# Side-chain swaps in an antibody Fv modelled against a HicA-family toxin

Target, a bacterial addiction module toxin of the HicA family: MKYKEVIKKLKQMGCEEIPRKGGGSHRKWYNPSNKVVVSIPDWGNKDLKLGTLRKIIRQLDLDWEEFKNL

Starting Fv: VH: EVQLVESGPALVKPTQTLTLTCSFSGFSLTARVVEDSWIRQPPGKALEWLALIRDYNGERYITYSSSLKTRLTISKDTSKSQVVLTMTNMDPVDTATYYCARSLATRNQPLDGIDLWGRGTLVTVSS VL: QPVLTQPPSASGTPGQRVTISCSGSSSNINIFSLSWYQQVPGTAPKLLIYGANKRPSGVPDRFSGSKSATSASLAISGLQSEDEADYYCAALEYNDVFTSVFGGGTKLTVL

Binder residues are prefixed HC (heavy chain) or LC (light chain), and unprefixed residues are the target's. Numbering is sequential along each chain.

The starting site comprised strand residues K28, Y30, K35, V36 and V37 and nearby loops. The heavy chain mainly faced P32 to V36 and D61, while the light chain covered I18, Y30 and V37. All structures and binding effects were predicted from modelled interfaces, not measured.

## 1. HC V33->S and HC R54->L

With HC V33->S and HC R54->L, affinity probably sank far below that of the working design, initially the starting Fv. HC V33 (CDR-H1) had packed against N34, and HC R54 (CDR-H2) against K35 despite their like charges. Both swaps shortened a contacting side chain, but no reliable pose emerged to separate their effects.

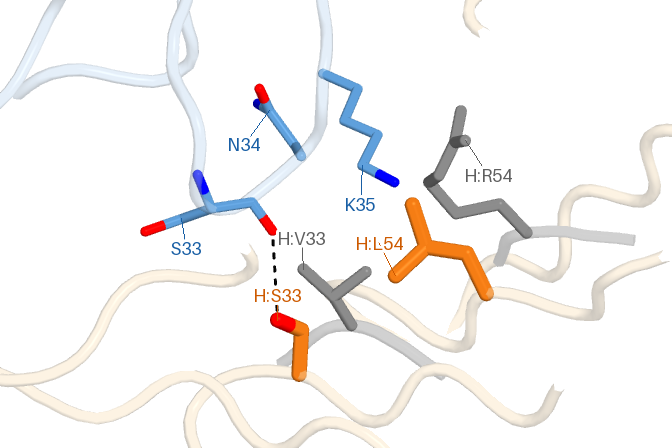
HC V33->S and HC R54->L near S33, N34 and K35, with old side chains gray, new ones orange and target residues blue. The close-ups each come from a single predicted structure, whose polar contacts are dashed; the text counts only contacts that most of the models share.

## 2. LC I31->L and LC N95->D

LC I31->L with LC N95->D presumably left binding on par with the working design. LC position 31 (CDR-L1) made no lasting contact either way. In CDR-L3, aspartate turned a hydrogen bond with K21 into a salt bridge, without evident benefit. Neither swap was kept.

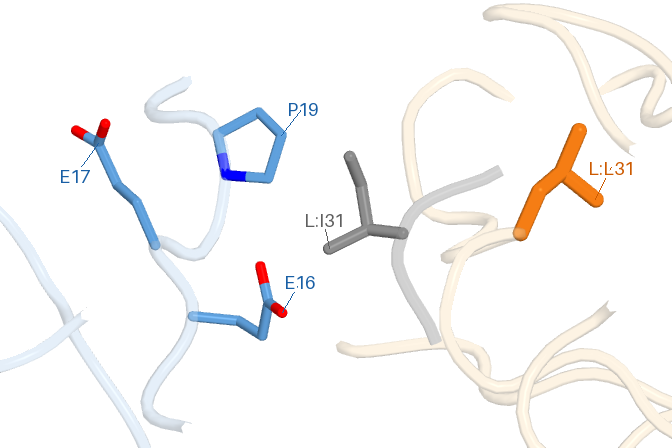
LC I31->L near E16, E17 and P19.

## 3. HC R54->L and HC R107->K

HC R54->L with HC R107->K was expected to weaken the complex. The leucine only grazed N34 and K35. In CDR-H3, lysine retained a backbone hydrogen bond to S33 but lost the arginine's salt bridge and hydrogen bond with D61, suggesting that charge alone could not replace guanidinium's reach and geometry.

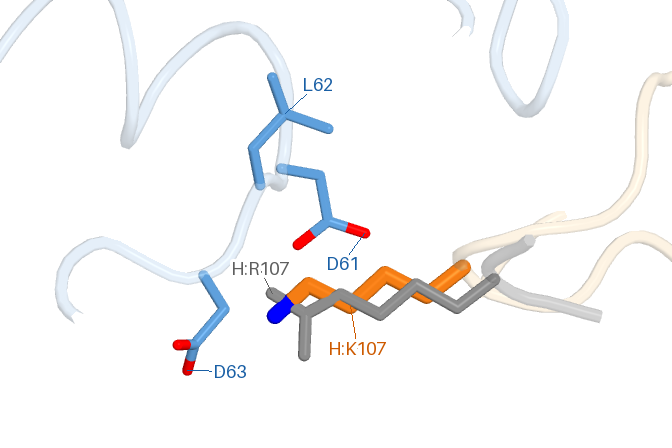
HC R107->K near D61, L62 and D63.

## 4. HC P110->L and LC F98->I

Computationally, the binder carrying HC P110->L and LC F98->I bound far less favorably than the working design. Its placement was uncertain. HC P110 (CDR-H3) had only brushed P32 and S33, whereas LC F98 (CDR-L3) had packed against Y30, K35 and V37. Losing either the proline's rigidity or the aromatic ring could have been responsible.

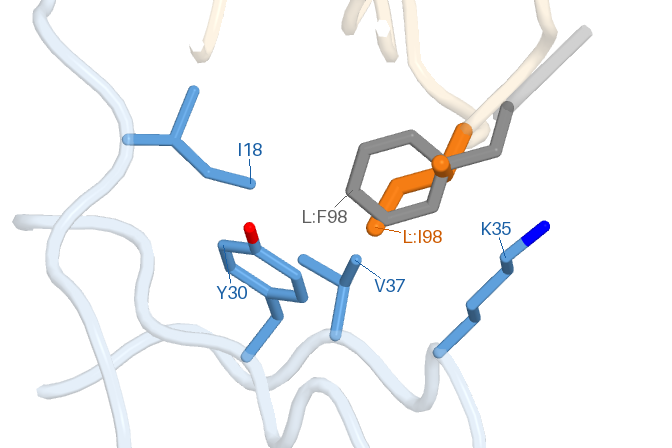
LC F98->I near I18, Y30, K35 and V37.

## 5. HC L111->H and LC Y94->M

HC L111->H with LC Y94->M likely bound far more loosely, and gave no dependable pose. HC L111 (CDR-H3) had packed on K35 and paired its backbone with that of P32. LC Y94 (CDR-L3) had covered I18, K28 and V37. A polar histidine and a flexible methionine may have suited these nonpolar contacts poorly.

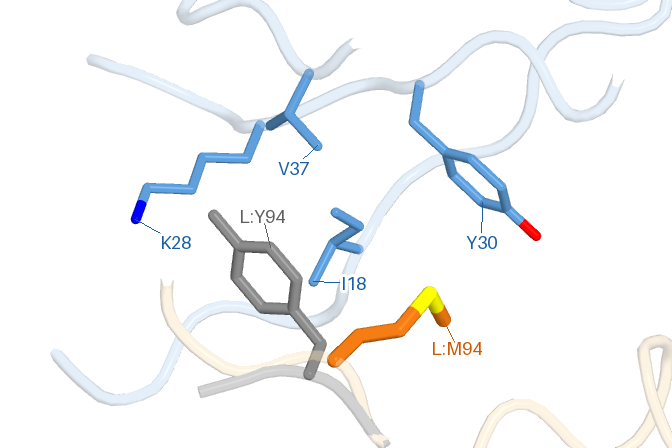
LC Y94->M, laid onto the earlier design's pose, near I18, K28, Y30 and V37.

## 6. HC R54->H and HC Y56->R

The affinity of the HC R54->H, HC Y56->R variant probably fell below the working design's. Histidine left K35 and only skimmed N34. The new CDR-H2 arginine kept the tyrosine's packing on N34 and V36 and hydrogen-bonded to the Q59 backbone, but no longer packed on D61. The HC R107 salt bridge to D61 also disappeared, plausibly adding to the loss.

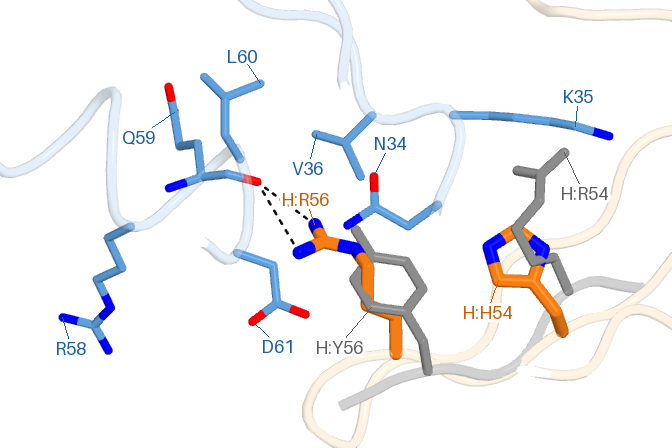
HC R54->H and HC Y56->R near N34 to V36 and R58 to D61.

## 7. LC I31->L and LC Y94->F

LC I31->L with LC Y94->F presumably matched the working design in binding, and was not kept. The leucine again found no steady partner. Phenylalanine preserved the packing on I18, K28 and V37, suggesting that the tyrosine's hydroxyl was dispensable.

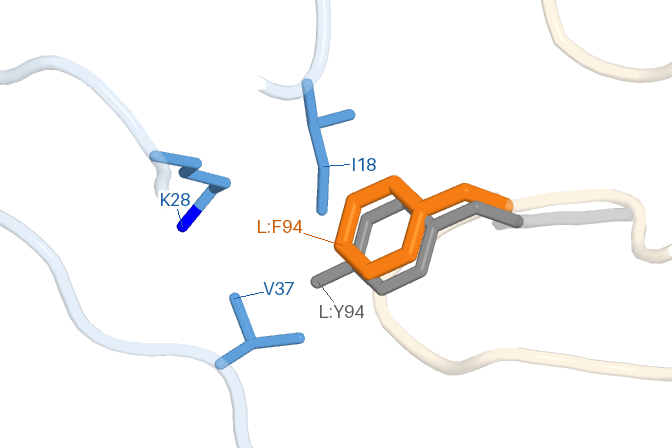
LC Y94->F near I18, K28 and V37.

## 8. HC P110->V and LC Y94->K

HC P110->V with LC Y94->K was expected to weaken the complex greatly. No trustworthy pose was obtained. Lysine would bring a positive charge beside K28 and the hydrophobic I18 and V37, although removing the proline may also have unsettled CDR-H3.

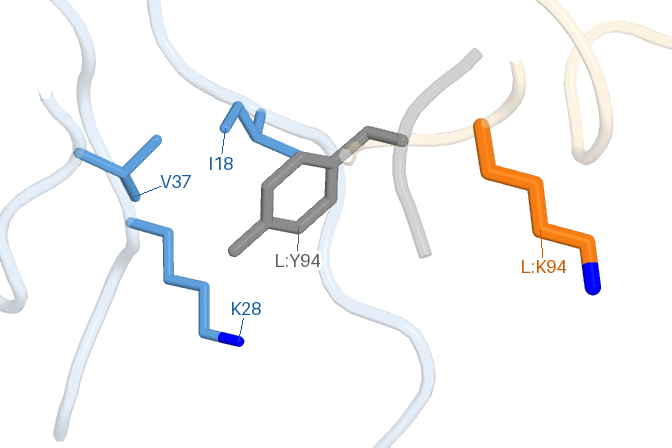
LC Y94->K, laid onto the earlier design's pose, near I18, K28 and V37.

## 9. HC R32->F and LC F32->Y

In the model, HC R32->F with LC F32->Y bound less favorably than the working design. In CDR-H1, the salt bridge to D61 gave way to simple packing, a poor match for a carboxylate. In CDR-L1, tyrosine lost the phenylalanine's packing on I18 and Y30 and merely brushed E16. Either loss could have contributed.

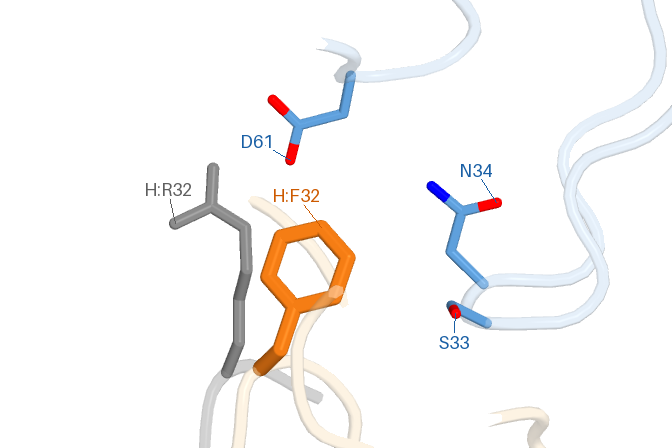
HC R32->F near S33, N34 and D61.

## 10. HC E35->L and LC F32->Y

HC E35->L with LC F32->Y likely loosened binding sharply. The pose was unresolved. Leucine could not replace the salt bridge from HC E35 (CDR-H1) to K35, and this may have compounded the lost packing seen with the tyrosine in design 9.

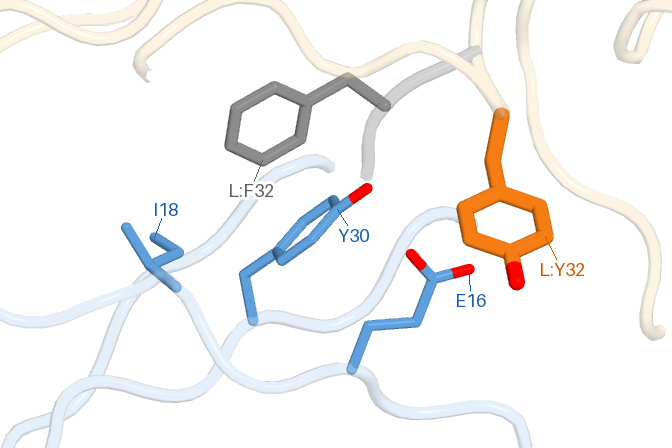
LC F32->Y, laid onto the earlier design's pose, near E16, I18 and Y30.

## 11. HC R32->S and LC N95->G

With HC R32->S and LC N95->G, affinity probably dropped far below the working design's. The binder could not be placed reliably. The swaps removed the side chains that had bonded to D61 and K21, respectively, and glycine may also have made CDR-L3 more flexible.

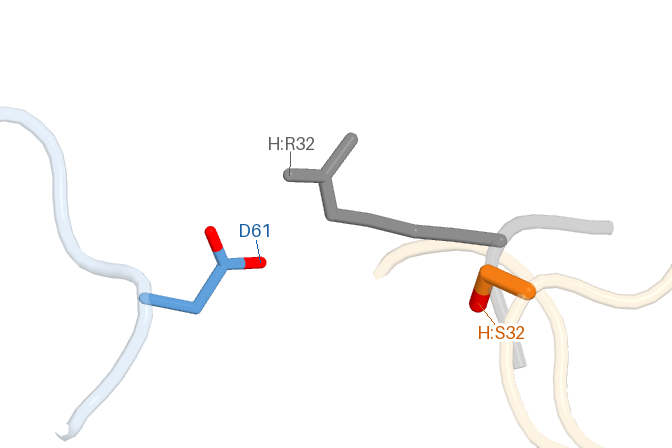
HC R32->S near D61.

## 12. HC V33->L and LC F98->Y

HC V33->L with LC F98->Y presumably made a much poorer binder, again without a credible pose. Both swaps enlarged packed side chains, one against N34 and the other against Y30, K35 and V37. Crowding or a buried hydroxyl was a possible cause.

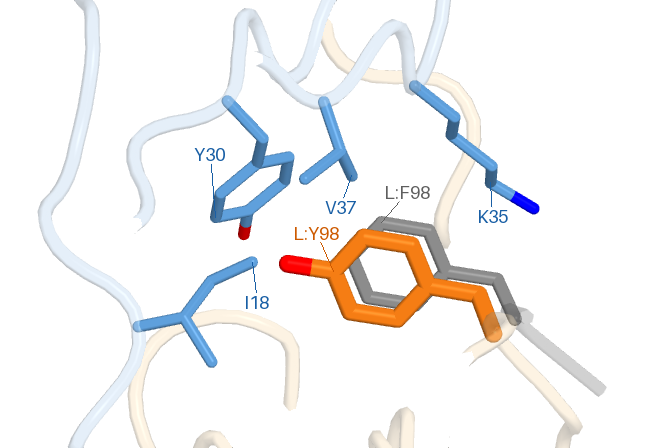
LC F98->Y near I18, Y30, K35 and V37.

## 13. LC F32->I and LC S33->G

LC F32->I with LC S33->G was expected to strengthen the complex, and this became the working design. Isoleucine gave up I18 but still packed on Y30. Where serine had made no steady contact, the glycine backbone hydrogen-bonded to Y30.

LC L92 gained packing on Y30 and HC P110 on P32, although HC D112 approached the like-charged E16. Smaller side chains may have let CDR-L1 settle closer, but neither swap was tested alone.

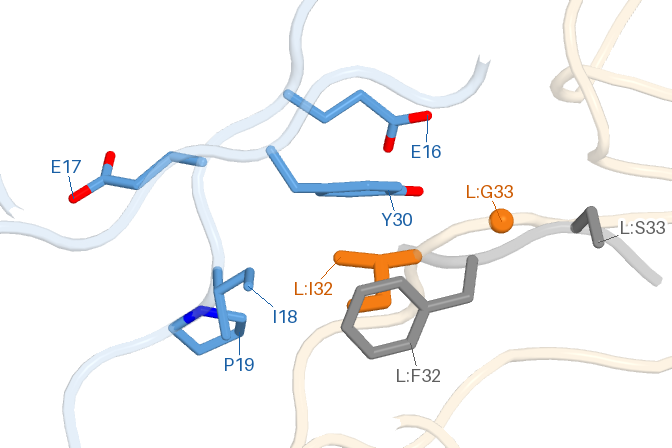
LC F32->I and LC S33->G near E16 to P19 and Y30.

## 14. LC N30->G and LC Y94->S

Computationally, LC N30->G with LC Y94->S bound less well than the new working design. Glycine largely surrendered the packing of LC N30 (CDR-L1) on P19. Serine only grazed I18 and P19, where tyrosine had covered I18 and V37. HC Y56 also lost a hydrogen bond to D61, and new backbone hydrogen bonds to N34 and E16 apparently did not compensate.

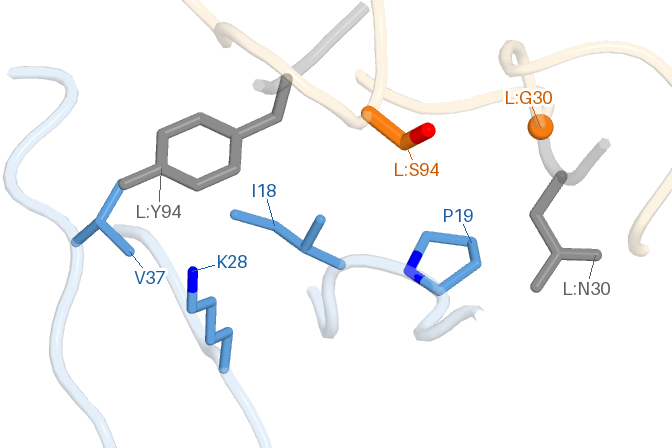
LC N30->G and LC Y94->S near I18, P19, K28 and V37.

## 15. LC Y94->M and LC F98->Y

LC Y94->M with LC F98->Y likely bound far more loosely than the working design. Methionine packed on I18 and Y30 rather than I18 and V37. The new tyrosine kept V37 but lost I18, Y30 and K35, and the LC G33 bond to Y30 vanished. As in design 12, the added hydroxyl may have fitted this patch poorly.

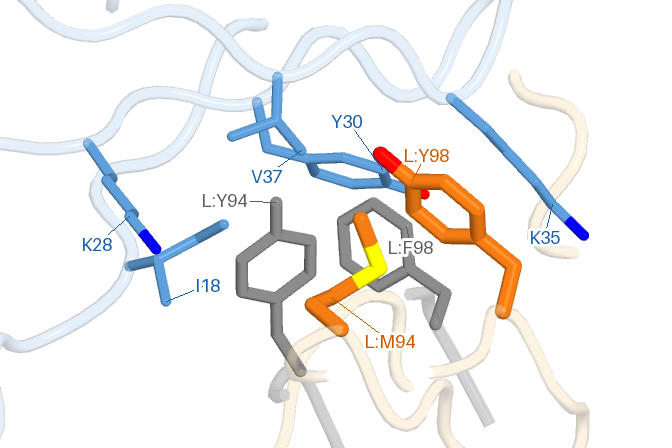
LC Y94->M and LC F98->Y near I18, K28, Y30, K35 and V37.

## 16. LC N30->V and LC Y94->E

The affinity of the LC N30->V, LC Y94->E variant probably sank below the working design's. Valine maintained the packing on P19, but glutamate left V37 and scarcely reached I18, which LC F98 also lost. A carboxylate seemed a poor substitute for a ring on this hydrophobic surface.

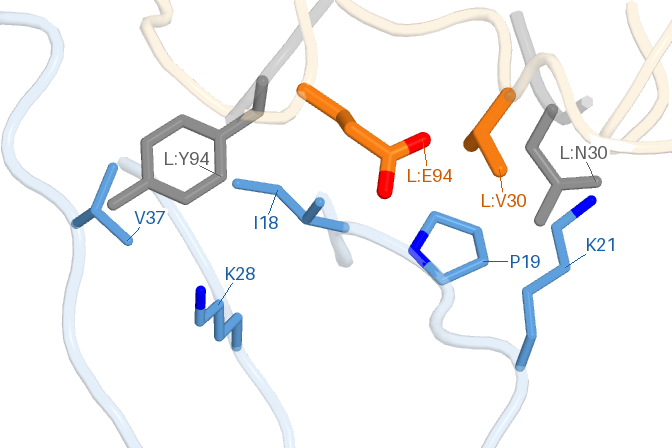
LC N30->V and LC Y94->E near I18, P19, K21, K28 and V37.

## 17. HC V34->I and LC N30->R

HC V34->I with LC N30->R presumably bound on par with the working design, and was not kept. HC position 34 (CDR-H1) stayed clear of the target, and arginine packed on P19 as asparagine had. HC L111 gained packing on N34, while LC I32 lost Y30.

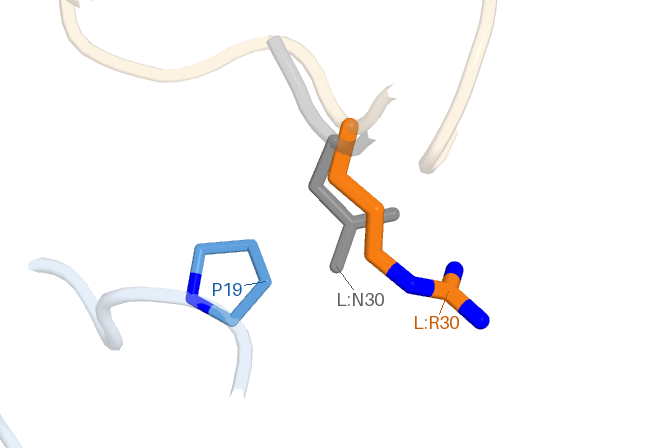
LC N30->R near P19.

## 18. HC S103->R and LC S100->T

HC S103->R with LC S100->T was expected to strengthen the complex, and both swaps were kept. Neither serine had steadily contacted the target, nor did the CDR-L3 threonine. The CDR-H3 arginine hydrogen-bonded to the S33 backbone, despite lying near the positive K35.

HC D112 gained packing on P32, and the LC G33 backbone bonded to E16. However, the HC E35 salt bridge to K35 was lost, as were the HC P110 packing and HC L111 backbone bond with P32. Given this exchange, the contacts did not clearly explain the gain.

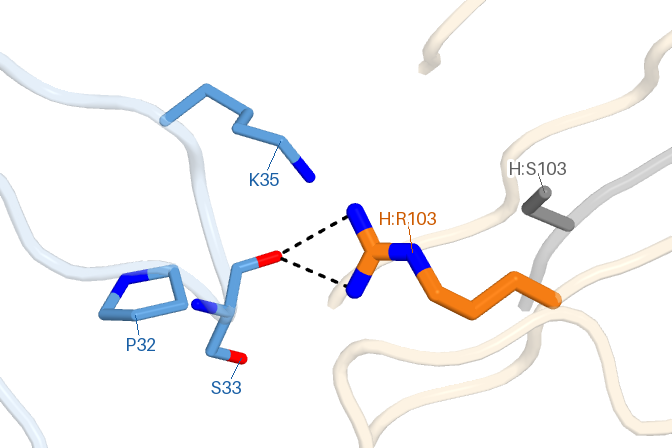
HC S103->R near P32, S33 and K35.

## Overall result

Design 18 was the best, carrying LC F32->I, LC S33->G, HC S103->R and LC S100->T. It was predicted to bind far better than the starting Fv, with moderate confidence in its interface.

Final Fv: VH: EVQLVESGPALVKPTQTLTLTCSFSGFSLTARVVEDSWIRQPPGKALEWLALIRDYNGERYITYSSSLKTRLTISKDTSKSQVVLTMTNMDPVDTATYYCARRLATRNQPLDGIDLWGRGTLVTVSS VL: QPVLTQPPSASGTPGQRVTISCSGSSSNINIIGLSWYQQVPGTAPKLLIYGANKRPSGVPDRFSGSKSATSASLAISGLQSEDEADYYCAALEYNDVFTTVFGGGTKLTVL

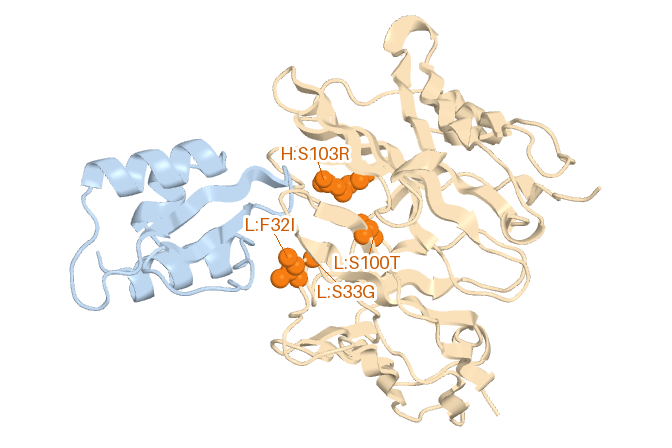
The final complex, with the target pale blue, the binder pale orange and side chains that differ from the start as orange spheres.

## What the predictions favor

Because swaps came in pairs, these preferences were inferred. On the I18, Y30 and V37 patch, the predictions favored phenylalanine at LC 98 and tyrosine or phenylalanine at LC 94. Isoleucine at LC 32 with glycine at LC 33 suited the edge by Y30 and E16. LC 30 appeared to tolerate varied side chains that still reached P19.

At D61, they favored arginines at HC 32 and HC 107, with tyrosine at HC 56. Along S33 to K35, they favored valine at HC 33, arginine at HC 54, and arginine at HC 103 (introduced with LC T100), so proximity to K35 did not rule out a positive charge.

They disfavored designs with a non-aromatic residue at LC 94, tyrosine at LC 32 or LC 98, isoleucine at LC 98, or weakened polar contacts to D61. Designs replacing HC E35, HC P110 or HC L111 also fared poorly, though always alongside another suspect swap.